# Fitting a minibinder to holo-[acyl-carrier-protein] synthase

An arginine stood on a helix of our target, offering a charged tip for salt bridges and a long stem for packing. Around it lay a leucine, a phenylalanine and two tryptophans, bordered by a positively charged loop. The target was holo-[acyl-carrier-protein] synthase from Planctomycetota, and its partner was a 94-residue minibinder.

Target sequence: MTIHRLGTHIVECARIANMIAQHGELFLERVYSIGEIEYCGQQGSPHHLYAARWAAKEAVLKVLMTRKTAGIRWTELEVVVDSDGEPRVVLSGRAKKMAEEIGIDEILLTIAHCRTYATATAISLLEDPSSYAD

Starting binder: DRELFDYFMDLADELLYEIFDEDDEDDEEYYENEDLLFRFYYFFRDYIEENGIEFVASDDEEIRRENIAILTRIFERYLRREGRRRLLRRLLRR

This is the structural model for those sequences.
């Protein structure tokens, strides 16, 4: 495994809460997958979970070395929770194609938040090359 | 009309990408760009209805080009209305 890039992002939870308050389901459905909406919506105070996923998506964009407007939809950067309760990103569409072109084998993701902020860090890993004898 | 909304957002994302300079490190944060696109969508939807403008999602290259021209013209009107001088100047330069 070879480290390719590191990306981190922090977001104010209130900003995401305000976007949800102002744009409702159009914002949620534009940014989050149905699975993400179902997961976050089952919680009593989902805005922190939405903010954490926003921060994760931005961190992942940084390790893909692209701006969001480069034809990548937010839902292509889906955050899921694995059986151990740890967050992971699942890429689809153009985001997946870009990761494949770069040679990214895995993206590690970690998330933290407090009442006010959510942050995420992503590390992209290249598959170790099938070595040639030099 | 989810299909129209998604089509609009795809085209508007492309337009926004074209007018933002990759070297401009003072660009607004992504959630502010999203807010702009949503507000533009509401204005656009009302504008095309009020003026009888037909805007239909299509993969046809000529129709897509016409749709981009329509969207761009209405975006200019929106930016003038909102007083977004920096973005307006970038739009007019493209």
């Amino acid at each position: 495994m070879t480290i390719h890039r590191l990306g981190t992002h922090i977001v104010e939870c209130a900003r995401i809460a305000n976007m949800i308050a102002q744009h409702g389901e159009l914002f949620l459905e534009r940014v989050y997958s149905i699975g993400e909406i179902e997961y976050c919506g089952q919680q009593g105070s989902p805005h922190h979970l939405y903010a954490a996923r926003w921060a994760a998506k931005e961190a992942v964009l940084k390790v893909l070395m692209t701006r969001k407007t480069a034809g990548i939809r937010w839902t292509e950067l889906e955050v899921v929770v694995d059986s151990d309760g740890e967050p992971r990103v699942v890429l689809s569409g153009r985001a997946k194609k870009m990761a494949e072109e770069i040679g990214i084998d895995e993206i590690l993701l970690t998330i933290a938040h407090c009442r006010t902020y959510a942050t995420a860090t992503a590390i992209s890993l290249l598959e170790d090359p099938s070595s040639y004898a030099d | 009309d989810r299909e129209l909304f998604d089509y609009f957002m795809d085209l508007a994302d492309e337009l926004l990408y074209e007018i933002f300079d990759e070297d401009d490190e003072d660009d607004e944060e992504y959630y502010e760009n999203e807010d702009l696109l949503f507000r533009f969508y509401y204005f656009f939807r009302d504008y095309i209805e009020e003026n009888g403008i037909e805007f239909v999602a299509s993969d046809d290259e000529e129709i897509r080009r016409e749709n981009i021209a329509i969207l761009t013209r209405i975006f200019e009107r929106y930016l003038r209305r909102e007083g977004r001088r920096r973005l307006l100047r970038r739009l007019l330069r493209r």

That arginine was R30. The binder's first helix met it with M9 and D13, and its second with E34 and F38. Every structure and change in binding here was computed, and none was measured. Each mutant of the binder was built from and compared with the reference, the best design up to that point.

## E28N and Y31E

Together, E28N and Y31E were predicted to be beneficial. In the second helix, E31 kept the tyrosine's packing against target V11 and W54, but lost a hydrogen bond to target R15 and sat near the like charge of target E58. In the binder's loop, N28 only grazed target R67, which binder Y17 and E22 now also contacted. The contacts gave no clear explanation, but this mutant became the reference.

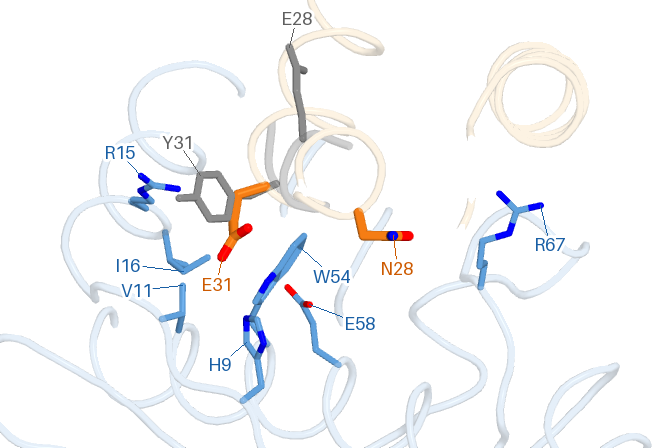
Y31E and E28N, with old side chains gray, new ones orange, and target residues including V11, R15, W54 and R67 blue. In every panel, a dashed line is a polar contact in that particular model; the text follows the consensus of the predictions, so the two can differ.

## F38L

F38L left computed binding about level. In the second helix, leucine still reached target H23 and F27 but gave up L26 and R30. Binder Y42 picked up target L26, perhaps compensating. The reference was unchanged.

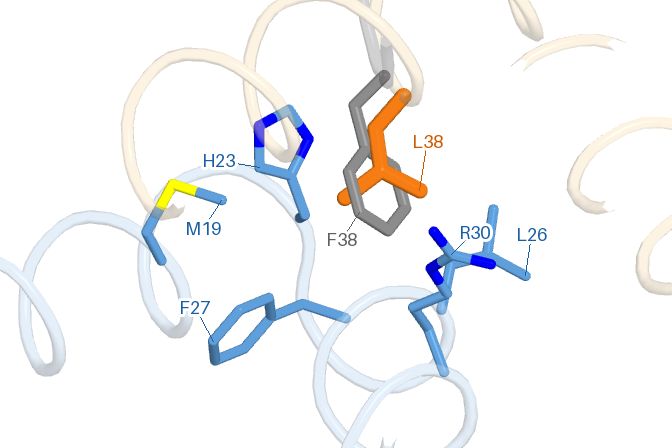
F38L with target H23, L26, F27 and R30.

## F5L, D21P and F38E

The mutant carrying F5L, D21P and F38E was expected to be a far weaker binder. It could not be placed reliably, so its contacts were unknown. Both phenylalanines had covered target L26 and R30, and a charge on that largely nonpolar patch was one plausible cause.

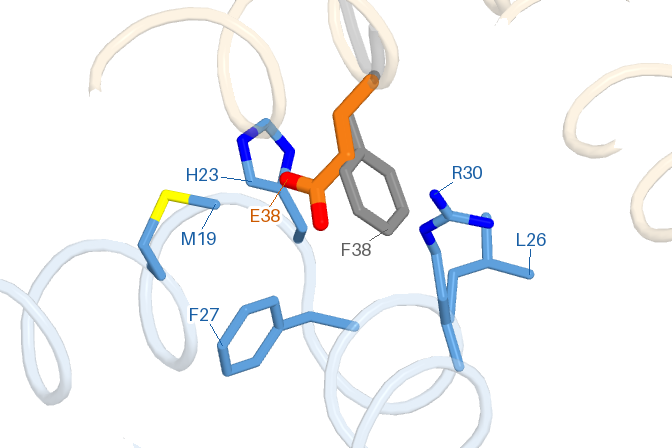
F38E, laid onto the reference pose, with target H23, L26, F27 and R30.

## F5Y, D13Y and Y30I

Computed binding fell steeply with F5Y, D13Y and Y30I. Y5 stayed against target L26, but Y13 could not replace the salt bridges to target R30 and K68, and I30 lost a hydrogen bond to that lysine's backbone. Losing these polar links together may have been costly.

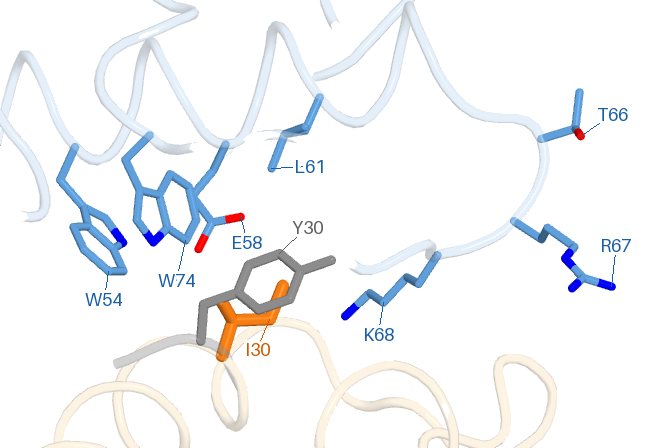
Y30I with target W54, E58, K68 and W74.

## E22K, Y30R and L37F

E22K, Y30R and L37F were expected to hurt. The new arginine paired with target E58, and F37 reached target R30. However, the backbone bond to target K68 disappeared, and K22 hardly met target R67, possibly through charge repulsion.

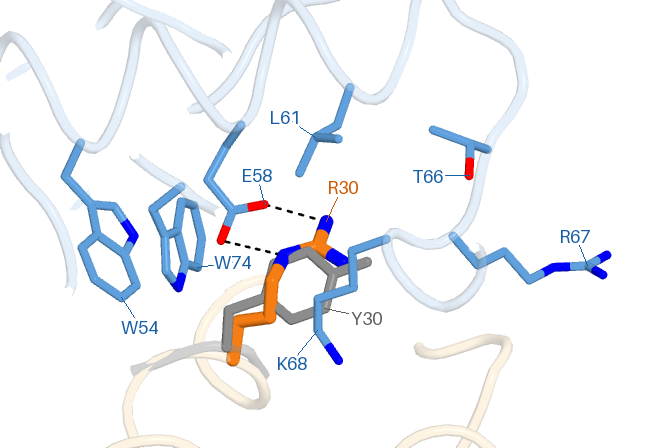
Y30R with target E58, K68 and W74.

## F20I and E34V

The pair F20I and E34V was predicted to be deleterious. Valine found nonpolar partners in target F27 and W54, but surrendered the glutamate's salt bridge to target R30 and hydrogen bond to target W74. In the binder's loop, I20 lost a backbone hydrogen bond to target R67, so either mutation could have mattered.

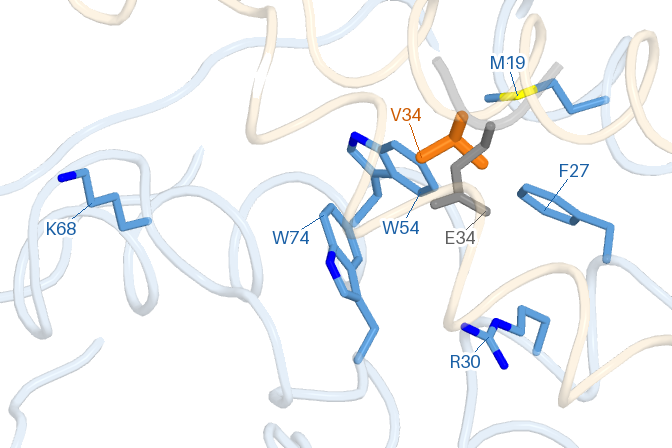
E34V with target F27, R30, W54 and W74.

## D13E and L37F

With D13E and L37F, computed binding went down. The longer E13 preserved the bridges to target R30 and K68, while F37 found no lasting partner. Binder E34 lost its hold on target R30, suggesting that the added bulk disturbed its neighbours.

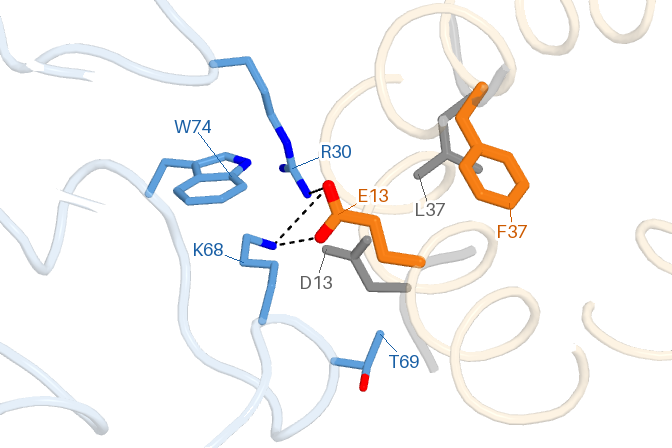
D13E and L37F with target R30, K68 and T69.

## R2Q, Y30W and R39N

A much weaker binder was expected from R2Q, Y30W and R39N. Q2 lost the salt bridge to target E29, and N39 the hydrogen bond to target Q22. W30 merely skimmed target W54 and E58, perhaps being too large for the tyrosine's place.

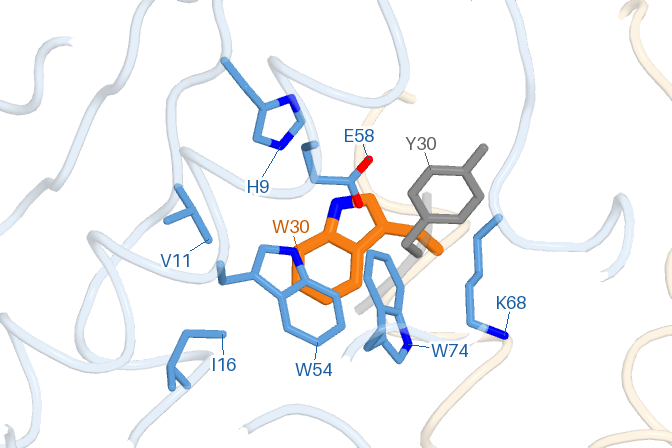
Y30W with target W54, E58, K68 and W74.

## M9Q, N28E and E31Y

M9Q, N28E and E31Y were predicted to be neutral and were not kept. Q9 traded packing against target R30 for a hydrogen bond, E28 had no stable contact, and Y31 returned to target R15. Two of these mutations undid the earlier pair, leaving the source of that gain uncertain.

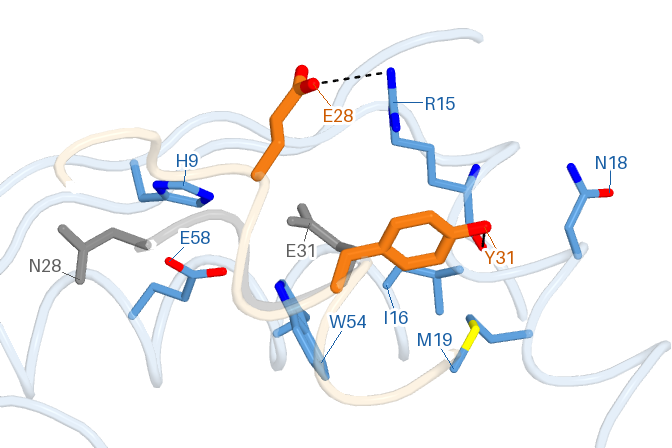
E31Y and N28E with target R15, W54 and E58.

## E31N, E32Q and F38V

Computed binding dropped sharply with E31N, E32Q and F38V, all in the second helix. No dependable arrangement of the complex emerged. Valine may have been too short to cover target H23 and F27, though removing two negative charges could also have contributed.

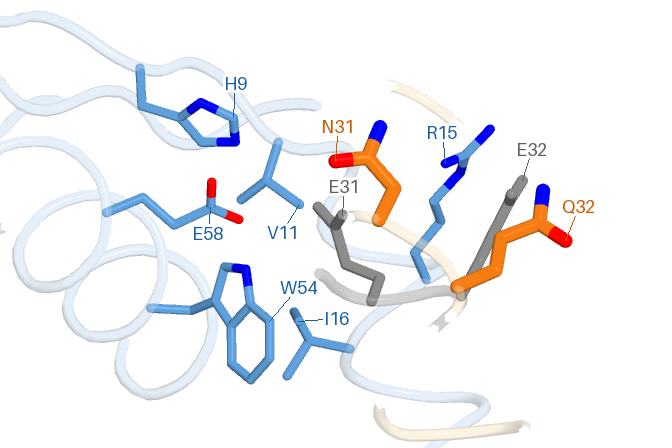
E31N and E32Q, laid onto the reference pose, with target V11, R15 and W54.

## F5W and Y42Q

F5W with Y42Q was expected to hurt badly. W5 retained target L26 but lost target R30, and Q42 gave up the tyrosine's packing and hydrogen bond with target H23. The original rings probably fitted this end of the site better.

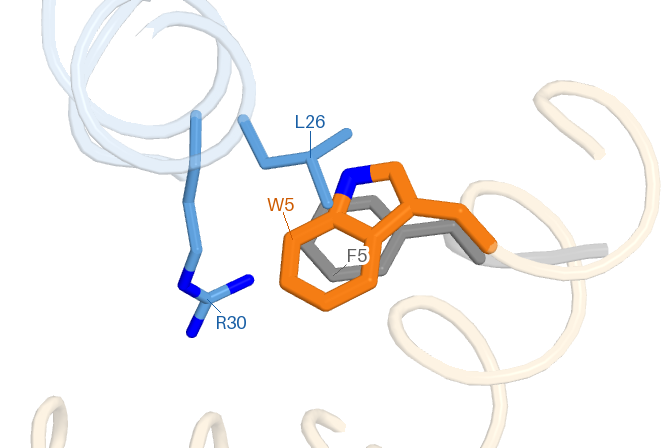
F5W with target L26 and R30.

## L16E and Y17L

The L16E and Y17L mutant was expected to be a weaker binder. Binder position 16 was peripheral either way. Y17, however, had spread across the target loop at R67, T69 and A70, whereas leucine only brushed T69, making the lost ring the likelier cause.

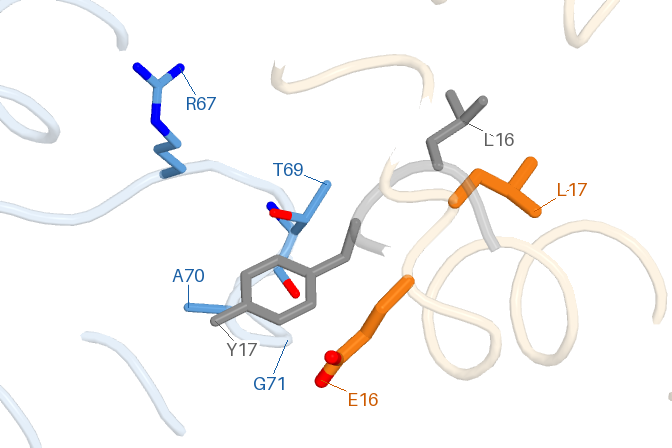
Y17L and L16E with target R67, T69 and A70.

## L37Y

On its own, L37Y was predicted to be strongly deleterious. The leucine had scarcely reached target R30, and the tyrosine made only glancing contact with target R30 and T69. The contacts did not explain so large an effect.

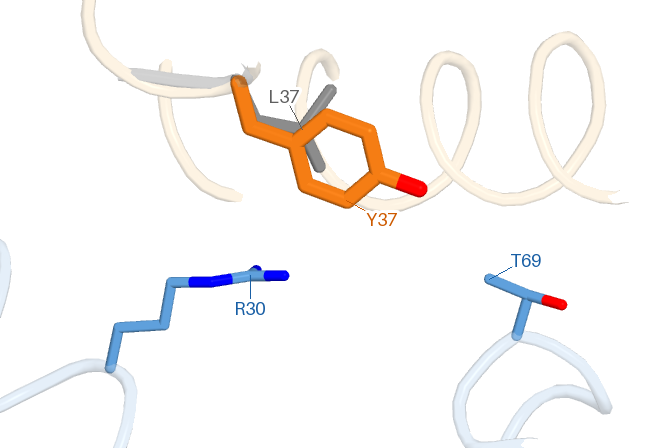
L37Y with target R30 and T69.

## D6Q

D6Q made little difference to computed binding. In the first helix, D6 had lacked a steady partner, while Q6 rested against target R73. That contact apparently added little, and the reference kept its aspartate.

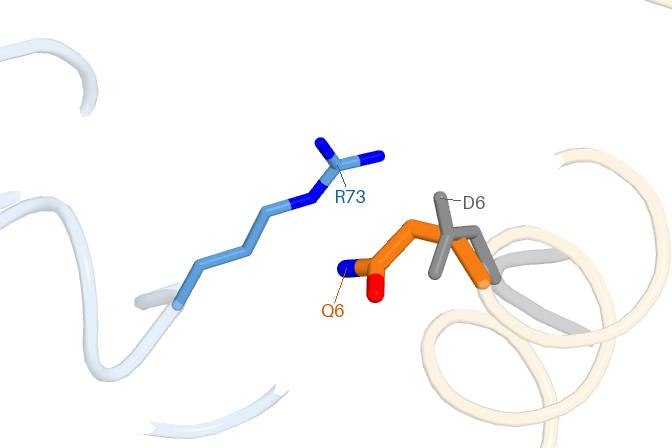
D6Q with target R73.

## E34Q

E34Q was expected to hurt. Glutamine kept target W54 but lost the salt bridge to target R30 and the hydrogen bond to target W74. Since its shape was so similar, a polar side chain here seemed to need the charge to earn its place.

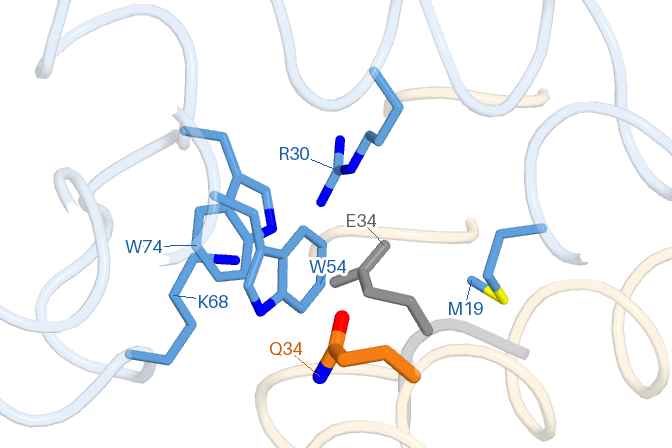
E34Q with target R30, W54 and W74.

## E31Y

The reversal E31Y was predicted to be neutral. Tyrosine regained its hydrogen bond to target R15, while binder Y17 and E22 lost their packing against target R67. Either residue seemed acceptable, and the reference retained E31.

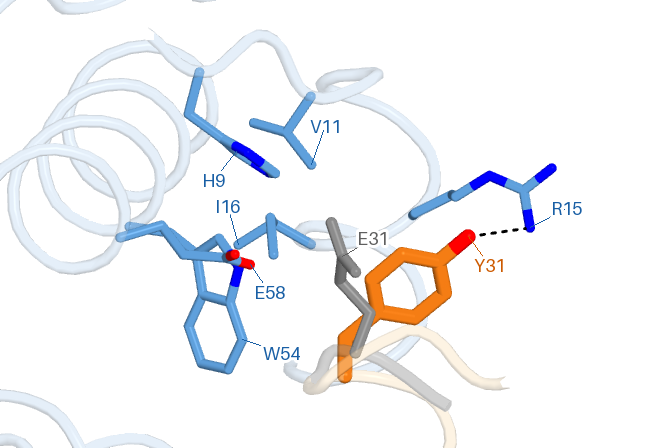
E31Y with target V11, R15, W54 and E58.

## Y30E, E34M and F38L

Computed binding went up with Y30E, E34M and F38L, and all three entered the reference. M34 lay against target M19, F27, R30 and W74, while binder D6 and D10 took over salt bridging to that arginine. E30 stayed against target E58, K68 and W74, and L38 against target H23 and F27. A flexible, nonpolar methionine plausibly suited this surface, though no mutant isolated its effect.

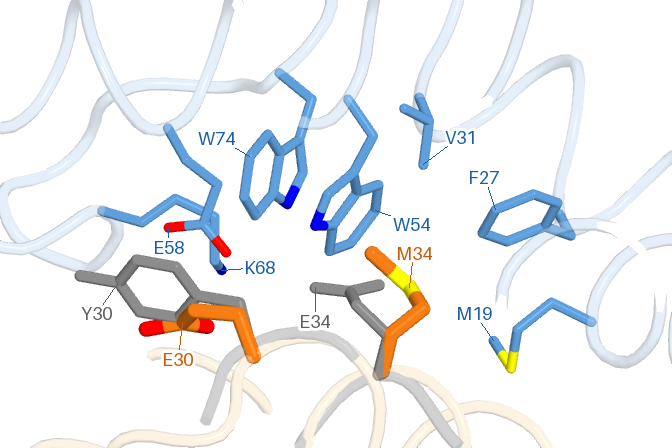
E34M and Y30E with target M19, F27, K68 and W74.

## D6Q in the new reference

This time, D6Q was expected to help, and it was carried forward. Q6 exchanged the aspartate's salt bridge to target R30 for hydrogen bonds to that arginine and to the backbone of target E29. Earlier it had met target R73 instead, so its value apparently depended on its surroundings.

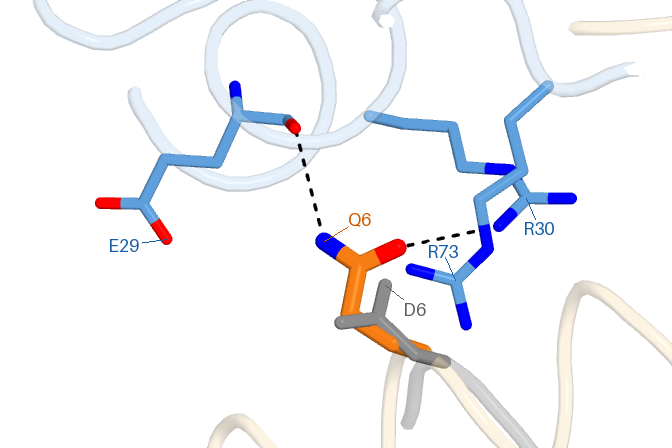
D6Q with target E29, R30 and R73.

## D10Y and R39E

D10Y and R39E were predicted to be highly deleterious. E39 preserved the contacts with target Q22 and H23, but Y10 lost the salt bridges to target R30 and R73, and binder Q6 lost its hydrogen bonds. That pointed toward D10Y without clearing the charge reversal.

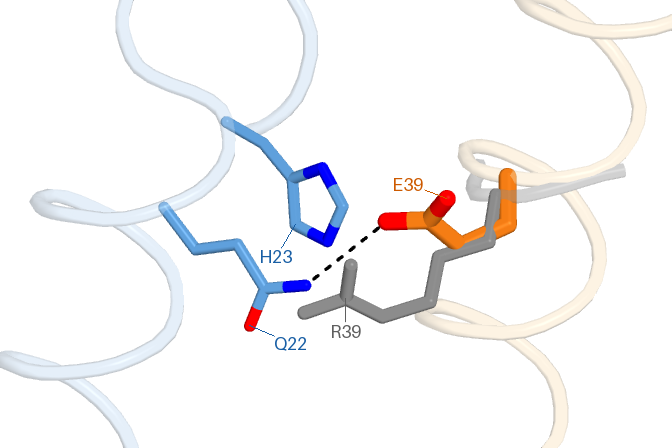
R39E with target Q22 and H23.

## What the predictions favored

The best design carried D6Q, E28N, Y30E, Y31E, E34M and F38L. Its interface was modelled with confidence, and it was expected to be a far stronger binder than the start.

Final binder: DRELFQYFMDLADELLYEIFDEDDEDDNEEEENMDLLLRFYYFFRDYIEENGIEFVASDDEEIRRENIAILTRIFERYLRREGRRRLLRRLLRR

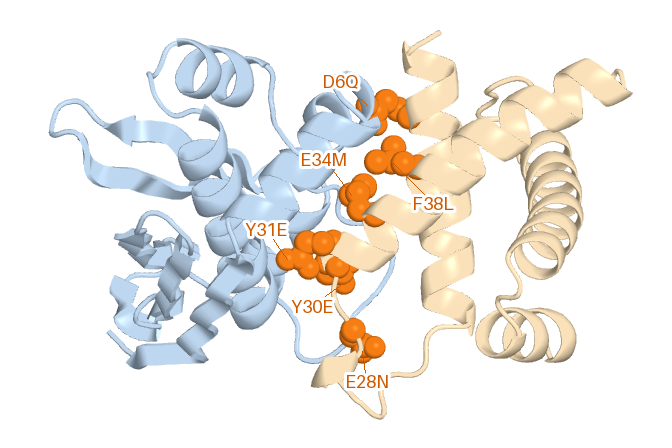
The final complex, with the target pale blue, the binder pale orange, and side chains that differ from the start as orange spheres.

The predictions favored a nonpolar centre with polar partners around it. In the binder's second helix, methionine at 34 spanned target M19, F27, W54 and W74, and leucine or phenylalanine at 38 covered target H23 and F27. In the first helix, Q6 and an acidic D10 held target R30. The binder's aromatic F5, Y17 and Y42 lined the edges, while its R2 paired with target E25 and E29, and its E22 and E30 with target R67 and K68.

The clearest things to avoid were tyrosine at binder position 37 and glutamine at 34. Less certainly, because the mutations came in groups, the predictions also disfavored valine or glutamate at 38, isoleucine, arginine or tryptophan at 30, replacing the aromatic edge residues, and removing the first helix's acids at 10 and 13.